# Substitutions in a nanobody against a Maribacter DjlA domain

The nanobody covered a largely helical surface on the co-chaperone DjlA N-terminal domain-containing protein from Maribacter. There, leucine, isoleucine and phenylalanine side chains lay among polar ones, notably asparagine and glutamine. All structures and binding outcomes below came from computer prediction, not measurement.

Target sequence: MEFNLAEKLAIVKMIYSMVYADGVVHKGEINEVSKLMNVIDFDSNHIQFAQNIEKQQSVAILQEMTQEKKIALTRILEDIAKADGFVHEKETELLNSLYTALEV

Starting nanobody: QVKLEESGGGLVQAGGSLRLSCAASGRTFSIFAMGWFRQTPGKERELVAAIYGIDGTTHYADSVKGRFTISRDNAKSTVYLQMNSLKPEDTAVYYCAAVLRDATEIYWGPGTQVTVSS

The two are predicted to dock like this:
């Protein structure tokens, strides 16, 4: 699965929105993000650019992705949310909002 | 491809001003975001300021808010960083960076040295 740079930044934005959803950074989520840095091939420069993209602009980029890429993104975010064995309420709200926006 | 060239760096007294320019050439219509990073020896690059998308939304690091202004001239494919009230802590190599929608990597300029003397 190969994401272009705009898609990659939008995905990183969503990953970090998930990680910070409840105001607490969990060890399991950090470990999962570290694995994803190699798989998706992003680094701290991507993170810094991505975190400052407006959420609506990020969602618009993600909405233009193929259905295959959208499904891959939902799996990535679910894996991060489940990394500590408990899915926080704000993470569930973020996931449901995103599923609606992407029509998945 | 896009090529980035910075200019405007140099030596300046504390409290002074510099204006950095980053001229982009090549497939500039594909640029989604441009920004300025800076780096001091032994530290990671720090995003200083960025400008995103067609609407030109801007972002600044907390350490430079109110002192630095990013702007762009789309006709010239050029991004500027106006740096006012410079401090010795602003001393760094400043890098222009560009994100293209259809590329897989960030494009970087060669960097320009800014030195602020006390």
């Amino acid at each position: 699965m190969e994401f272009n740079l705009a898609e990659k930044l939008a995905i990183v934005k969503m990953i970090y929105s998930m990680v910070y959803a409840d105001g607490v950074v969990h060890k399991g989520e950090i470990n999962e993000v570290s694995k994803l840095m190699n798989v998706i091939d992003f680094d701290s420069n991507h993170i810094q650019f991505a975190q400052n993209i407006e959420k609506q602009q990020s969602v618009a980029i993600l909405q233009e992705m193929t259905q295959e890429k959208k499904i891959a993104l939902t799996r990535i975010l679910e894996d991060i949310a489940k990394a500590d064995g408990f899915v926080h309420e704000k993470e569930t709200e973020l996931l449901n909002s995103l599923y609606t926006a992407l029509e998945v | 491809q896009v090529k980035l060239e910075e200019s405007g760096g140099g030596l300046v007294q504390a409290g002074g001003s510099l204006r950095l320019s980053c001229a982009a050439s090549g497939r500039t219509f594909s640029i989604f975001a441009m920004g300025w990073f800076r780096q001091t020896p032994g530290k990671e690059r720090e995003l200083v300021a960025a400008i995103y998308g067609i609407d030109g939304t801007t972002h600044y690091a907390d350490s430079v808010k109110g002192r630095f202004t990013i702007s762009r001239d789309n006709a010239k494919s050029t991004v500027y960083l106006q740096m006012n009230s410079l401090k010795p802590e602003d001393t760094a190599v400043y890098y222009c960076a560009a994100v293209l929608r259809d590329a897989t990597e960030i494009y970087w300029g060669p960097g320009t040295q800014v030195t602020v003397s006390s």

Numbering runs sequentially along each chain and follows no antibody scheme. Each mutant was built from and compared with the parent, meaning the best design up to that point.

## T104N

T104N had a positive predicted effect and became the parent. In CDR3, Thr104 had made a backbone hydrogen bond with target Lys8, whereas Asn104 only grazed target Phe3, Leu5, Lys8 and His46.

The binder's Phe32 gained contact with target Ala6, and its Leu47 with target Asn52. Binder Ala103 lost its backbone bond to target Leu5, and binder Glu105 no longer sat near target Asp41. Relief of that like-charge repulsion may have helped.

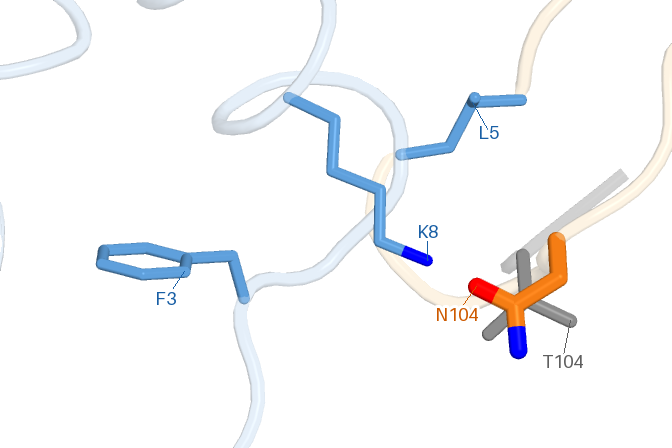
T104N near target Phe3, Leu5 and Lys8, with the old side chain gray, the new one orange and target residues blue. Each close-up shows one of several predicted models, with close polar atoms joined by dashes; the text goes by what most predictions agree on, which may be fewer bonds.

## M34V+D55E+T58I+R101Y

Predicted affinity was higher with M34V+D55E+T58I+R101Y, and all four were carried forward. In CDR2, Asp55 had lacked a steady partner, but the longer Glu55 reached target Gln57 for a hydrogen bond. In CDR3, Tyr101 kept the backbone bond to target Asn4 while giving up arginine's contact with target Ala6 and salt bridge to target Glu64.

Binder position 34 in CDR1 still only brushed target Phe49, position 58 still had no steady contact, and the packing gained with T104N disappeared. The new hydrogen bond was a plausible benefit, but no substitution was isolated.

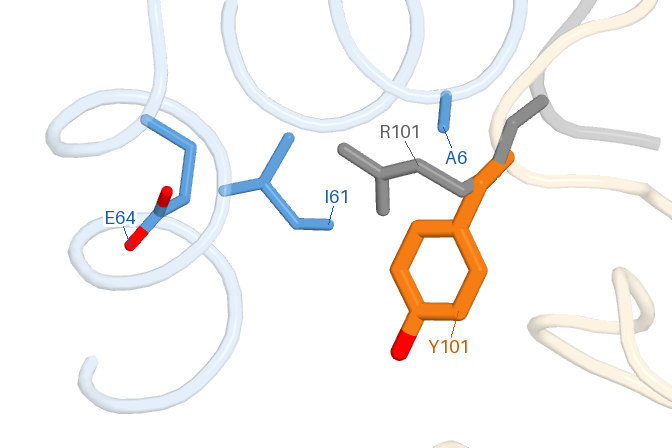
R101Y with target Ala6, Ile61 and Glu64.

## Y52M+L100I

The predicted effect of Y52M+L100I was strongly negative, and no reliable binding position emerged. Tyr52 in CDR2 had lain against target Phe49, Asn52 and Ile53, hydrogen bonding to the Phe49 backbone and, through its own backbone, to target Gln57. Methionine has neither ring nor hydroxyl, making it a likelier cause than the change at binder Leu100, which had only skimmed target Ala6.

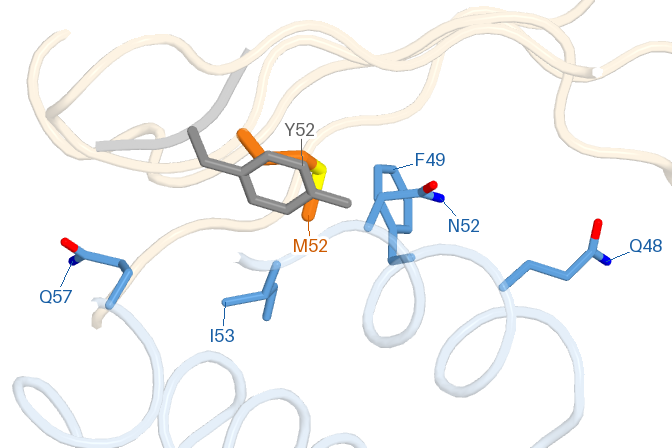
Y52M with target Phe49, Asn52, Ile53 and Gln57.

## F29S

F29S lowered predicted affinity. Neither side chain at this CDR1 position contacted the target steadily, yet binder Tyr52 lost its bond to target Gln57 and binder Thr57 left target Glu54. Phe29 may have supported the loops from within the nanobody.

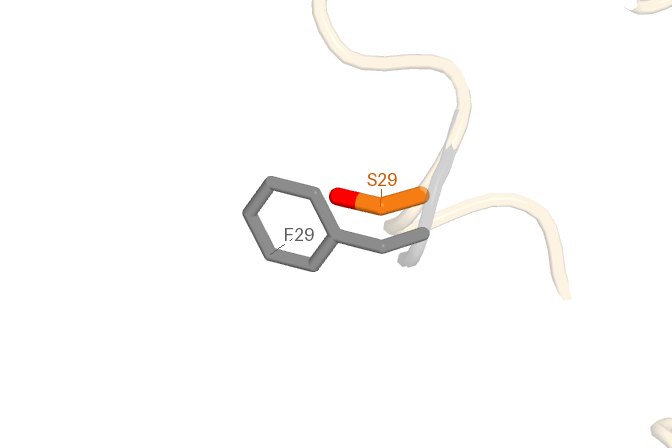
F29S, with no target residue close enough to draw.

## E55T+A97F

With E55T+A97F, predicted affinity fell sharply and the complex could not be modelled with confidence. Threonine was probably too short to replace binder Glu55 at target Gln57. In CDR3, Ala97 had already touched target Phe49, so a phenyl ring may have had no room. Either change could have been responsible.

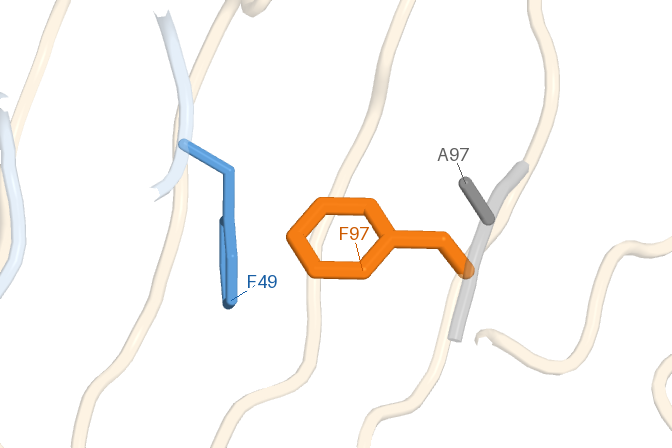
A97F beside target Phe49.

## T57V+I106L

For T57V+I106L the predicted effect was positive, making this the new parent. In CDR2, Val57 retained threonine's contact with target Glu54 and added target Gln57, probably resting on the nonpolar stems of those side chains. In CDR3, Leu106 kept target His46 and Phe49 but exchanged target Asn45 for Leu5, a more natural hydrophobic partner.

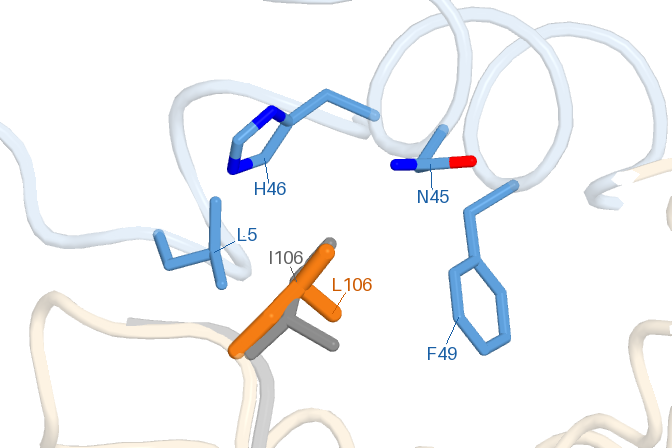
I106L among target Leu5, Asn45, His46 and Phe49.

## V57T+A103S

Predicted affinity was lower for V57T+A103S. Binder Thr57 stayed on target Glu54 but hydrogen bonded to target Gln57 in place of packing. Binder Ser103 preserved the backbone bond to target Leu5, which had reappeared in the parent, and binder Asn104 gained contact with target Asn4.

In the framework, Phe37 left target Asn45, while Glu44 and Arg45 lost hydrogen bonds to target Ser44 and Gln48, respectively. This pair alone could not show which substitution mattered.

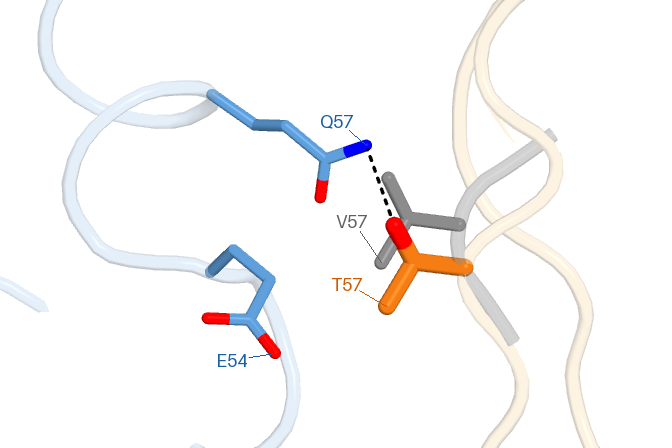
V57T with target Glu54 and Gln57.

## Y52S+A103K

Y52S+A103K had a large negative predicted effect. The nanobody bound in a different orientation, with Ser52 contacting and hydrogen bonding to target Asn52 and Glu54, away from Phe49 and Ile53. Binder Lys103 lost the bond to target Leu5 and only grazed Ile61. The new polar contacts apparently could not replace the original anchors.

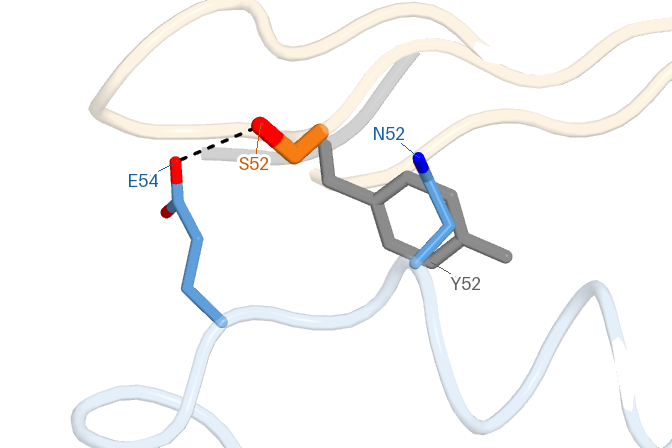
Y52S with target Asn52 and Glu54, the old binder laid onto the new pose.

## V57T

On its own, V57T gave a negative predicted effect. Binder Thr57 again kept target Glu54 and traded packing against target Gln57 for a hydrogen bond. Valine and threonine have nearly the same shape, so this suggested that a methyl suited the spot better than a hydroxyl, which must shed water to bind.

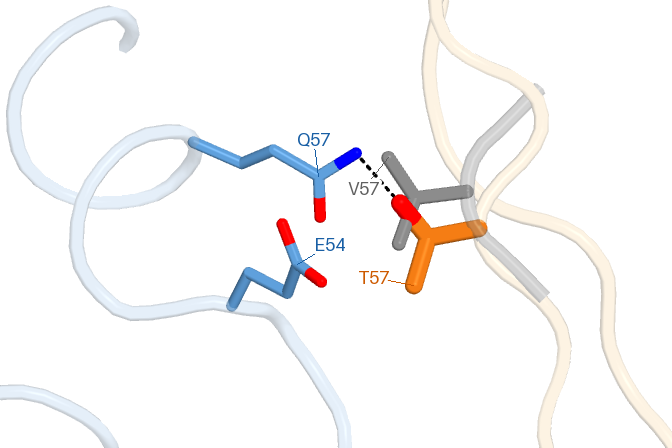
The single substitution V57T beside target Glu54 and Gln57.

## F29S+L106I

Predicted affinity was much lower for F29S+L106I. Binder Ser29 still had no steady contact, and Ile106 shifted from target Leu5 back to Asn45. Binder Glu55 also lost target Gln57, and binder Val99 lost target Ala6. F29S alone had cost less in an earlier parent, hinting that isoleucine added to the penalty.

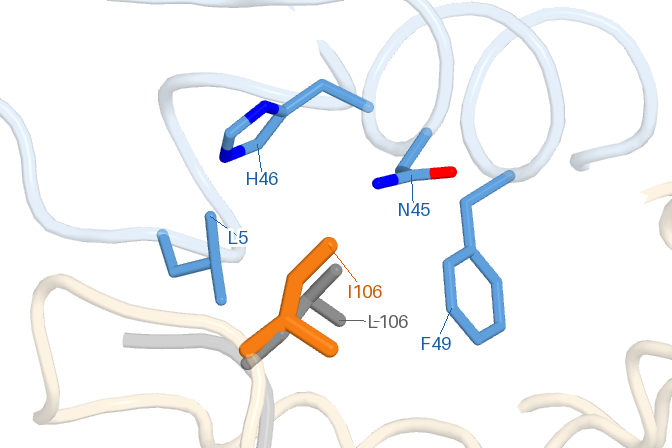
L106I among target Leu5, Asn45, His46 and Phe49.

## V57H+L100Q+Y101L+D102G

The combination V57H+L100Q+Y101L+D102G was strongly negative in its predicted effect. Binder His57 touched and hydrogen bonded to target Glu54 but lost Gln57. In CDR3, Gln100 had no steady partner, Leu101 lost the backbone bond to target Asn4 and merely brushed Ala6, and Gly102 grazed Asn4 as aspartate had.

Framework contacts with target Ser44, Asn45 and Gln48 were also lost. Glycine may have loosened the loop, but the individual effects could not be separated.

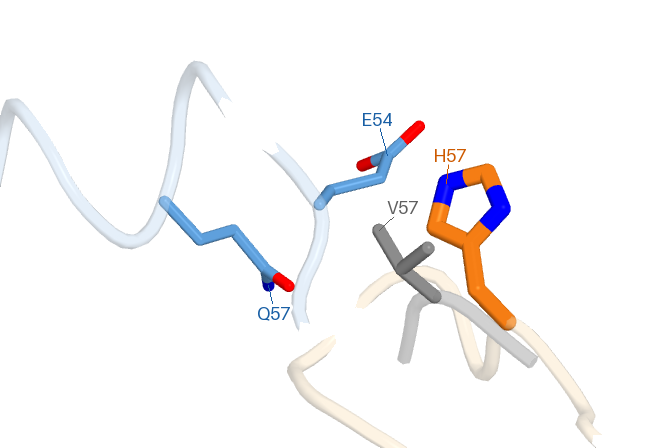
V57H with target Glu54 and Gln57.

## F32L+V34I+Y101K+D102R

F32L+V34I+Y101K+D102R greatly reduced predicted affinity and left no dependable model of the complex. In CDR1, Phe32 had covered target Ile53 and Ile61, which leucine might span less well, while Val34 had only skimmed target Phe49. The other substitutions added positive charge to CDR3 where it had met target Asn4. No single cause could be assigned.

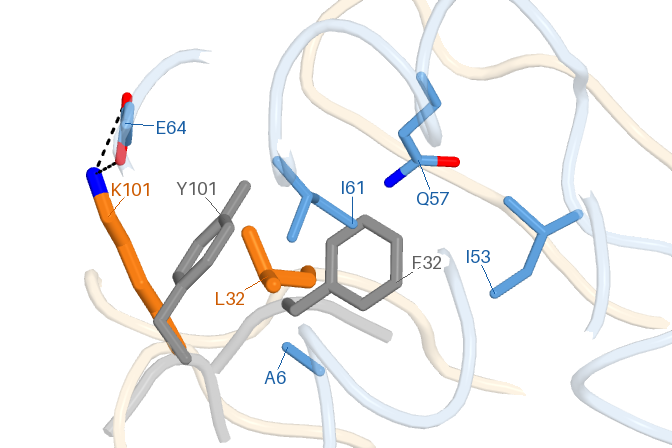
F32L and Y101K with target Ala6, Ile53, Ile61 and Glu64.

## G53R+L106I

A large negative predicted effect followed G53R+L106I, with no credible placement of the nanobody. Gly53 in CDR2 had lightly touched target Gln57, and arginine may have crowded that spot or strained the loop. The mutant also replaced binder Leu106, which had met target Leu5, His46 and Phe49.

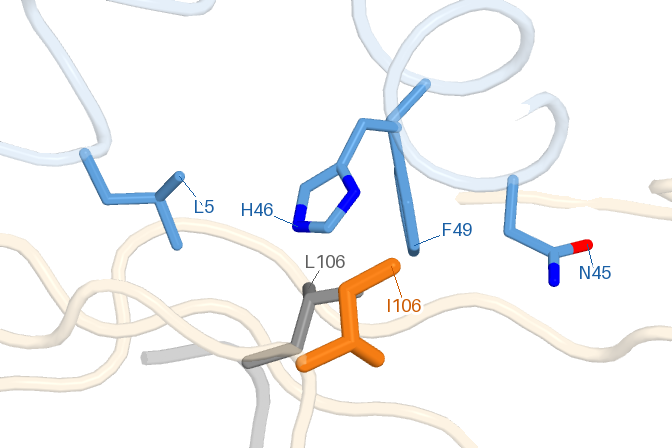
L106I with target Leu5, Asn45, His46 and Phe49.

## A103S

A103S alone lowered predicted affinity. The backbone bond to target Leu5 survived, but the framework again lost contacts at target Ser44, Asn45 and Gln48. The added hydroxyl may have shifted how the binder sat, although the local contacts did not show how.

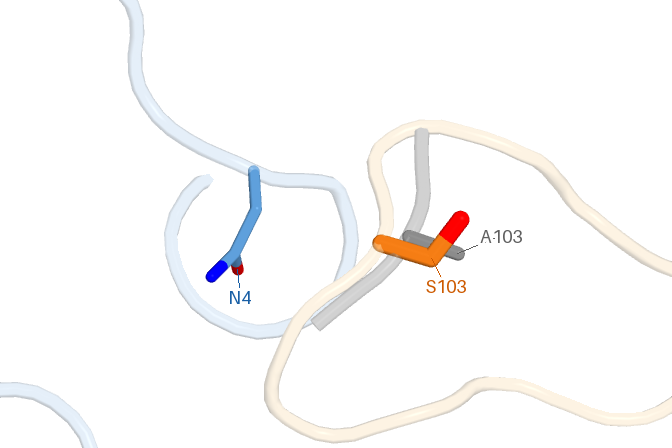
A103S near target Asn4.

## Y52H+L106I

Predicted affinity dropped steeply with Y52H+L106I, and the binding position became uncertain. Histidine is aromatic but shorter than tyrosine, so it probably could not reach the target Phe49 backbone in the same way. The accompanying loss of binder Leu106 prevented a clean test.

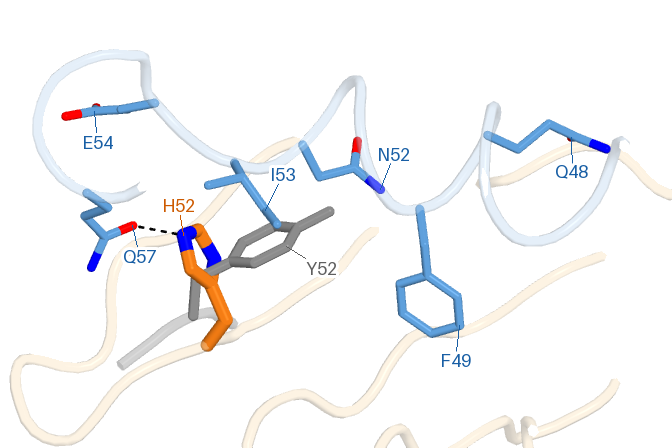
Y52H with target Phe49, Asn52, Ile53 and Gln57.

## Y52Q

By itself, Y52Q had a strongly negative predicted effect and yielded no trustworthy complex. Glutamine can hydrogen bond but lacks a broad ring to lay against target Phe49, Asn52 and Ile53. Replacing binder Tyr52 was therefore enough for a large predicted loss, in line with the earlier combinations.

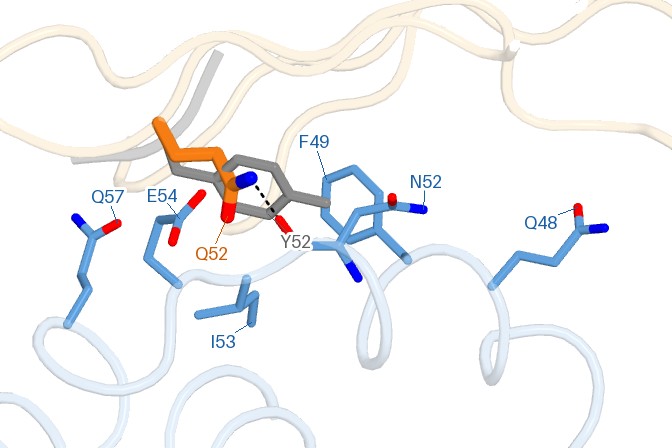
Y52Q with target Phe49, Asn52, Ile53 and Gln57.

## Y52Q+E55Q

Y52Q+E55Q likewise left predicted affinity far below the parent's, without a reliable binding position. Binder Gln55 could in principle still hydrogen bond to target Gln57, but it did not compensate for the missing tyrosine. Since Y52Q alone had done much the same, this revealed little about the charge at position 55.

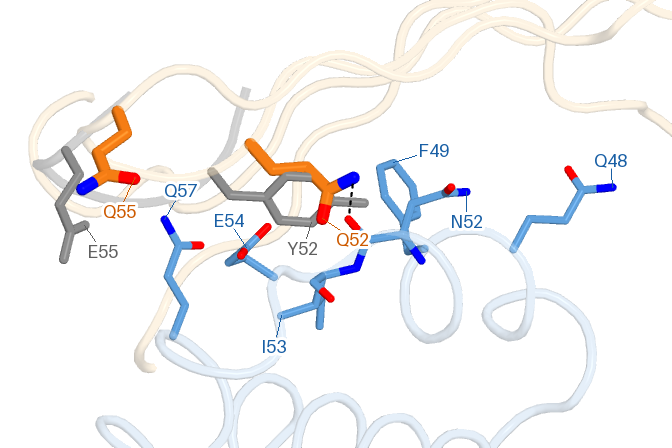
Y52Q+E55Q with target Phe49, Asn52, Glu54 and Gln57.

## F32M

Predicted affinity was far lower with F32M. Binder Met32 kept target Ile61 but lost Ile53, and binder Glu55 lost its bond to target Gln57. A rigid ring seemed to bridge the isoleucines better than a flexible hydrophobic chain.

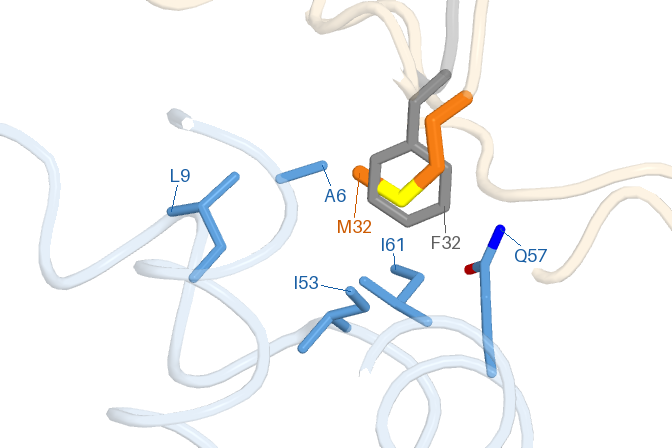
F32M with target Ile53, Gln57 and Ile61.

## A103G

A103G left predicted affinity essentially unchanged, and the parent was retained. Binder Gly103 kept the backbone bond to target Leu5, suggesting that the methyl was dispensable. Binder Phe37 and Trp108 lost target Asn45, and binder Glu44 lost target Ser44, at no evident cost. Unlike the serine mutant, this one kept binder Arg45 bonded to target Gln48, which might explain the difference.

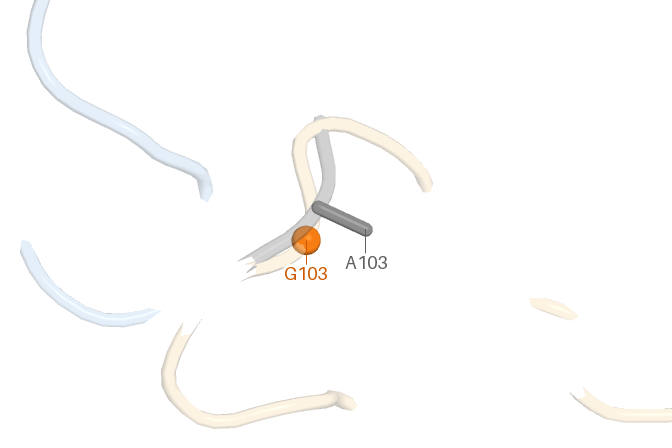
A103G, with no target residue close enough to draw.

## The final design

The best design overall carried M34V+D55E+T57V+T58I+R101Y+T104N+I106L. Its predicted affinity was much higher than that of the starting nanobody, and its interface was modelled with moderate confidence.

Final sequence: QVKLEESGGGLVQAGGSLRLSCAASGRTFSIFAVGWFRQTPGKERELVAAIYGIEGVIHYADSVKGRFTISRDNAKSTVYLQMNSLKPEDTAVYYCAAVLYDANELYWGPGTQVTVSS

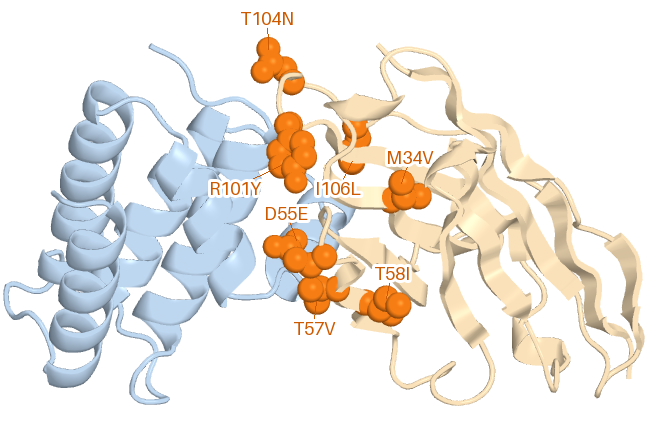
The whole final complex, with the target pale blue, the binder pale orange and side chains that differ from the start as orange spheres.

## What this target wants from a binder

The predictions favored hydrophobic enclosure of target Phe49, supplied by binder Ala33, Phe37, Tyr52, Ala97, Val99 and Leu106. The strongest evidence supported Tyr52, which combined ring packing with hydrogen bonding, and Phe32, which spanned target Ile53 and Ile61. Valine was preferred to threonine at binder position 57, against target Glu54 and Gln57.

At the edges, the favored design had Glu55 reaching target Gln57, Leu106 reaching target Leu5, and backbone bonds from Arg45 and Leu47 to target Gln48. Glu55 and Leu106 were never tested alone. The predictions also favored asparagine over threonine at binder position 104, and alanine or glycine over serine at 103.

Changes to avoid, on these predictions, were replacing binder Tyr52 or Phe32 and trimming Phe29 to serine, despite its lack of steady target contact. Bulky residues at binder positions 53 and 97 were suspect, though seen only in combinations. Trading close packing for a new hydrogen bond did not improve predicted affinity.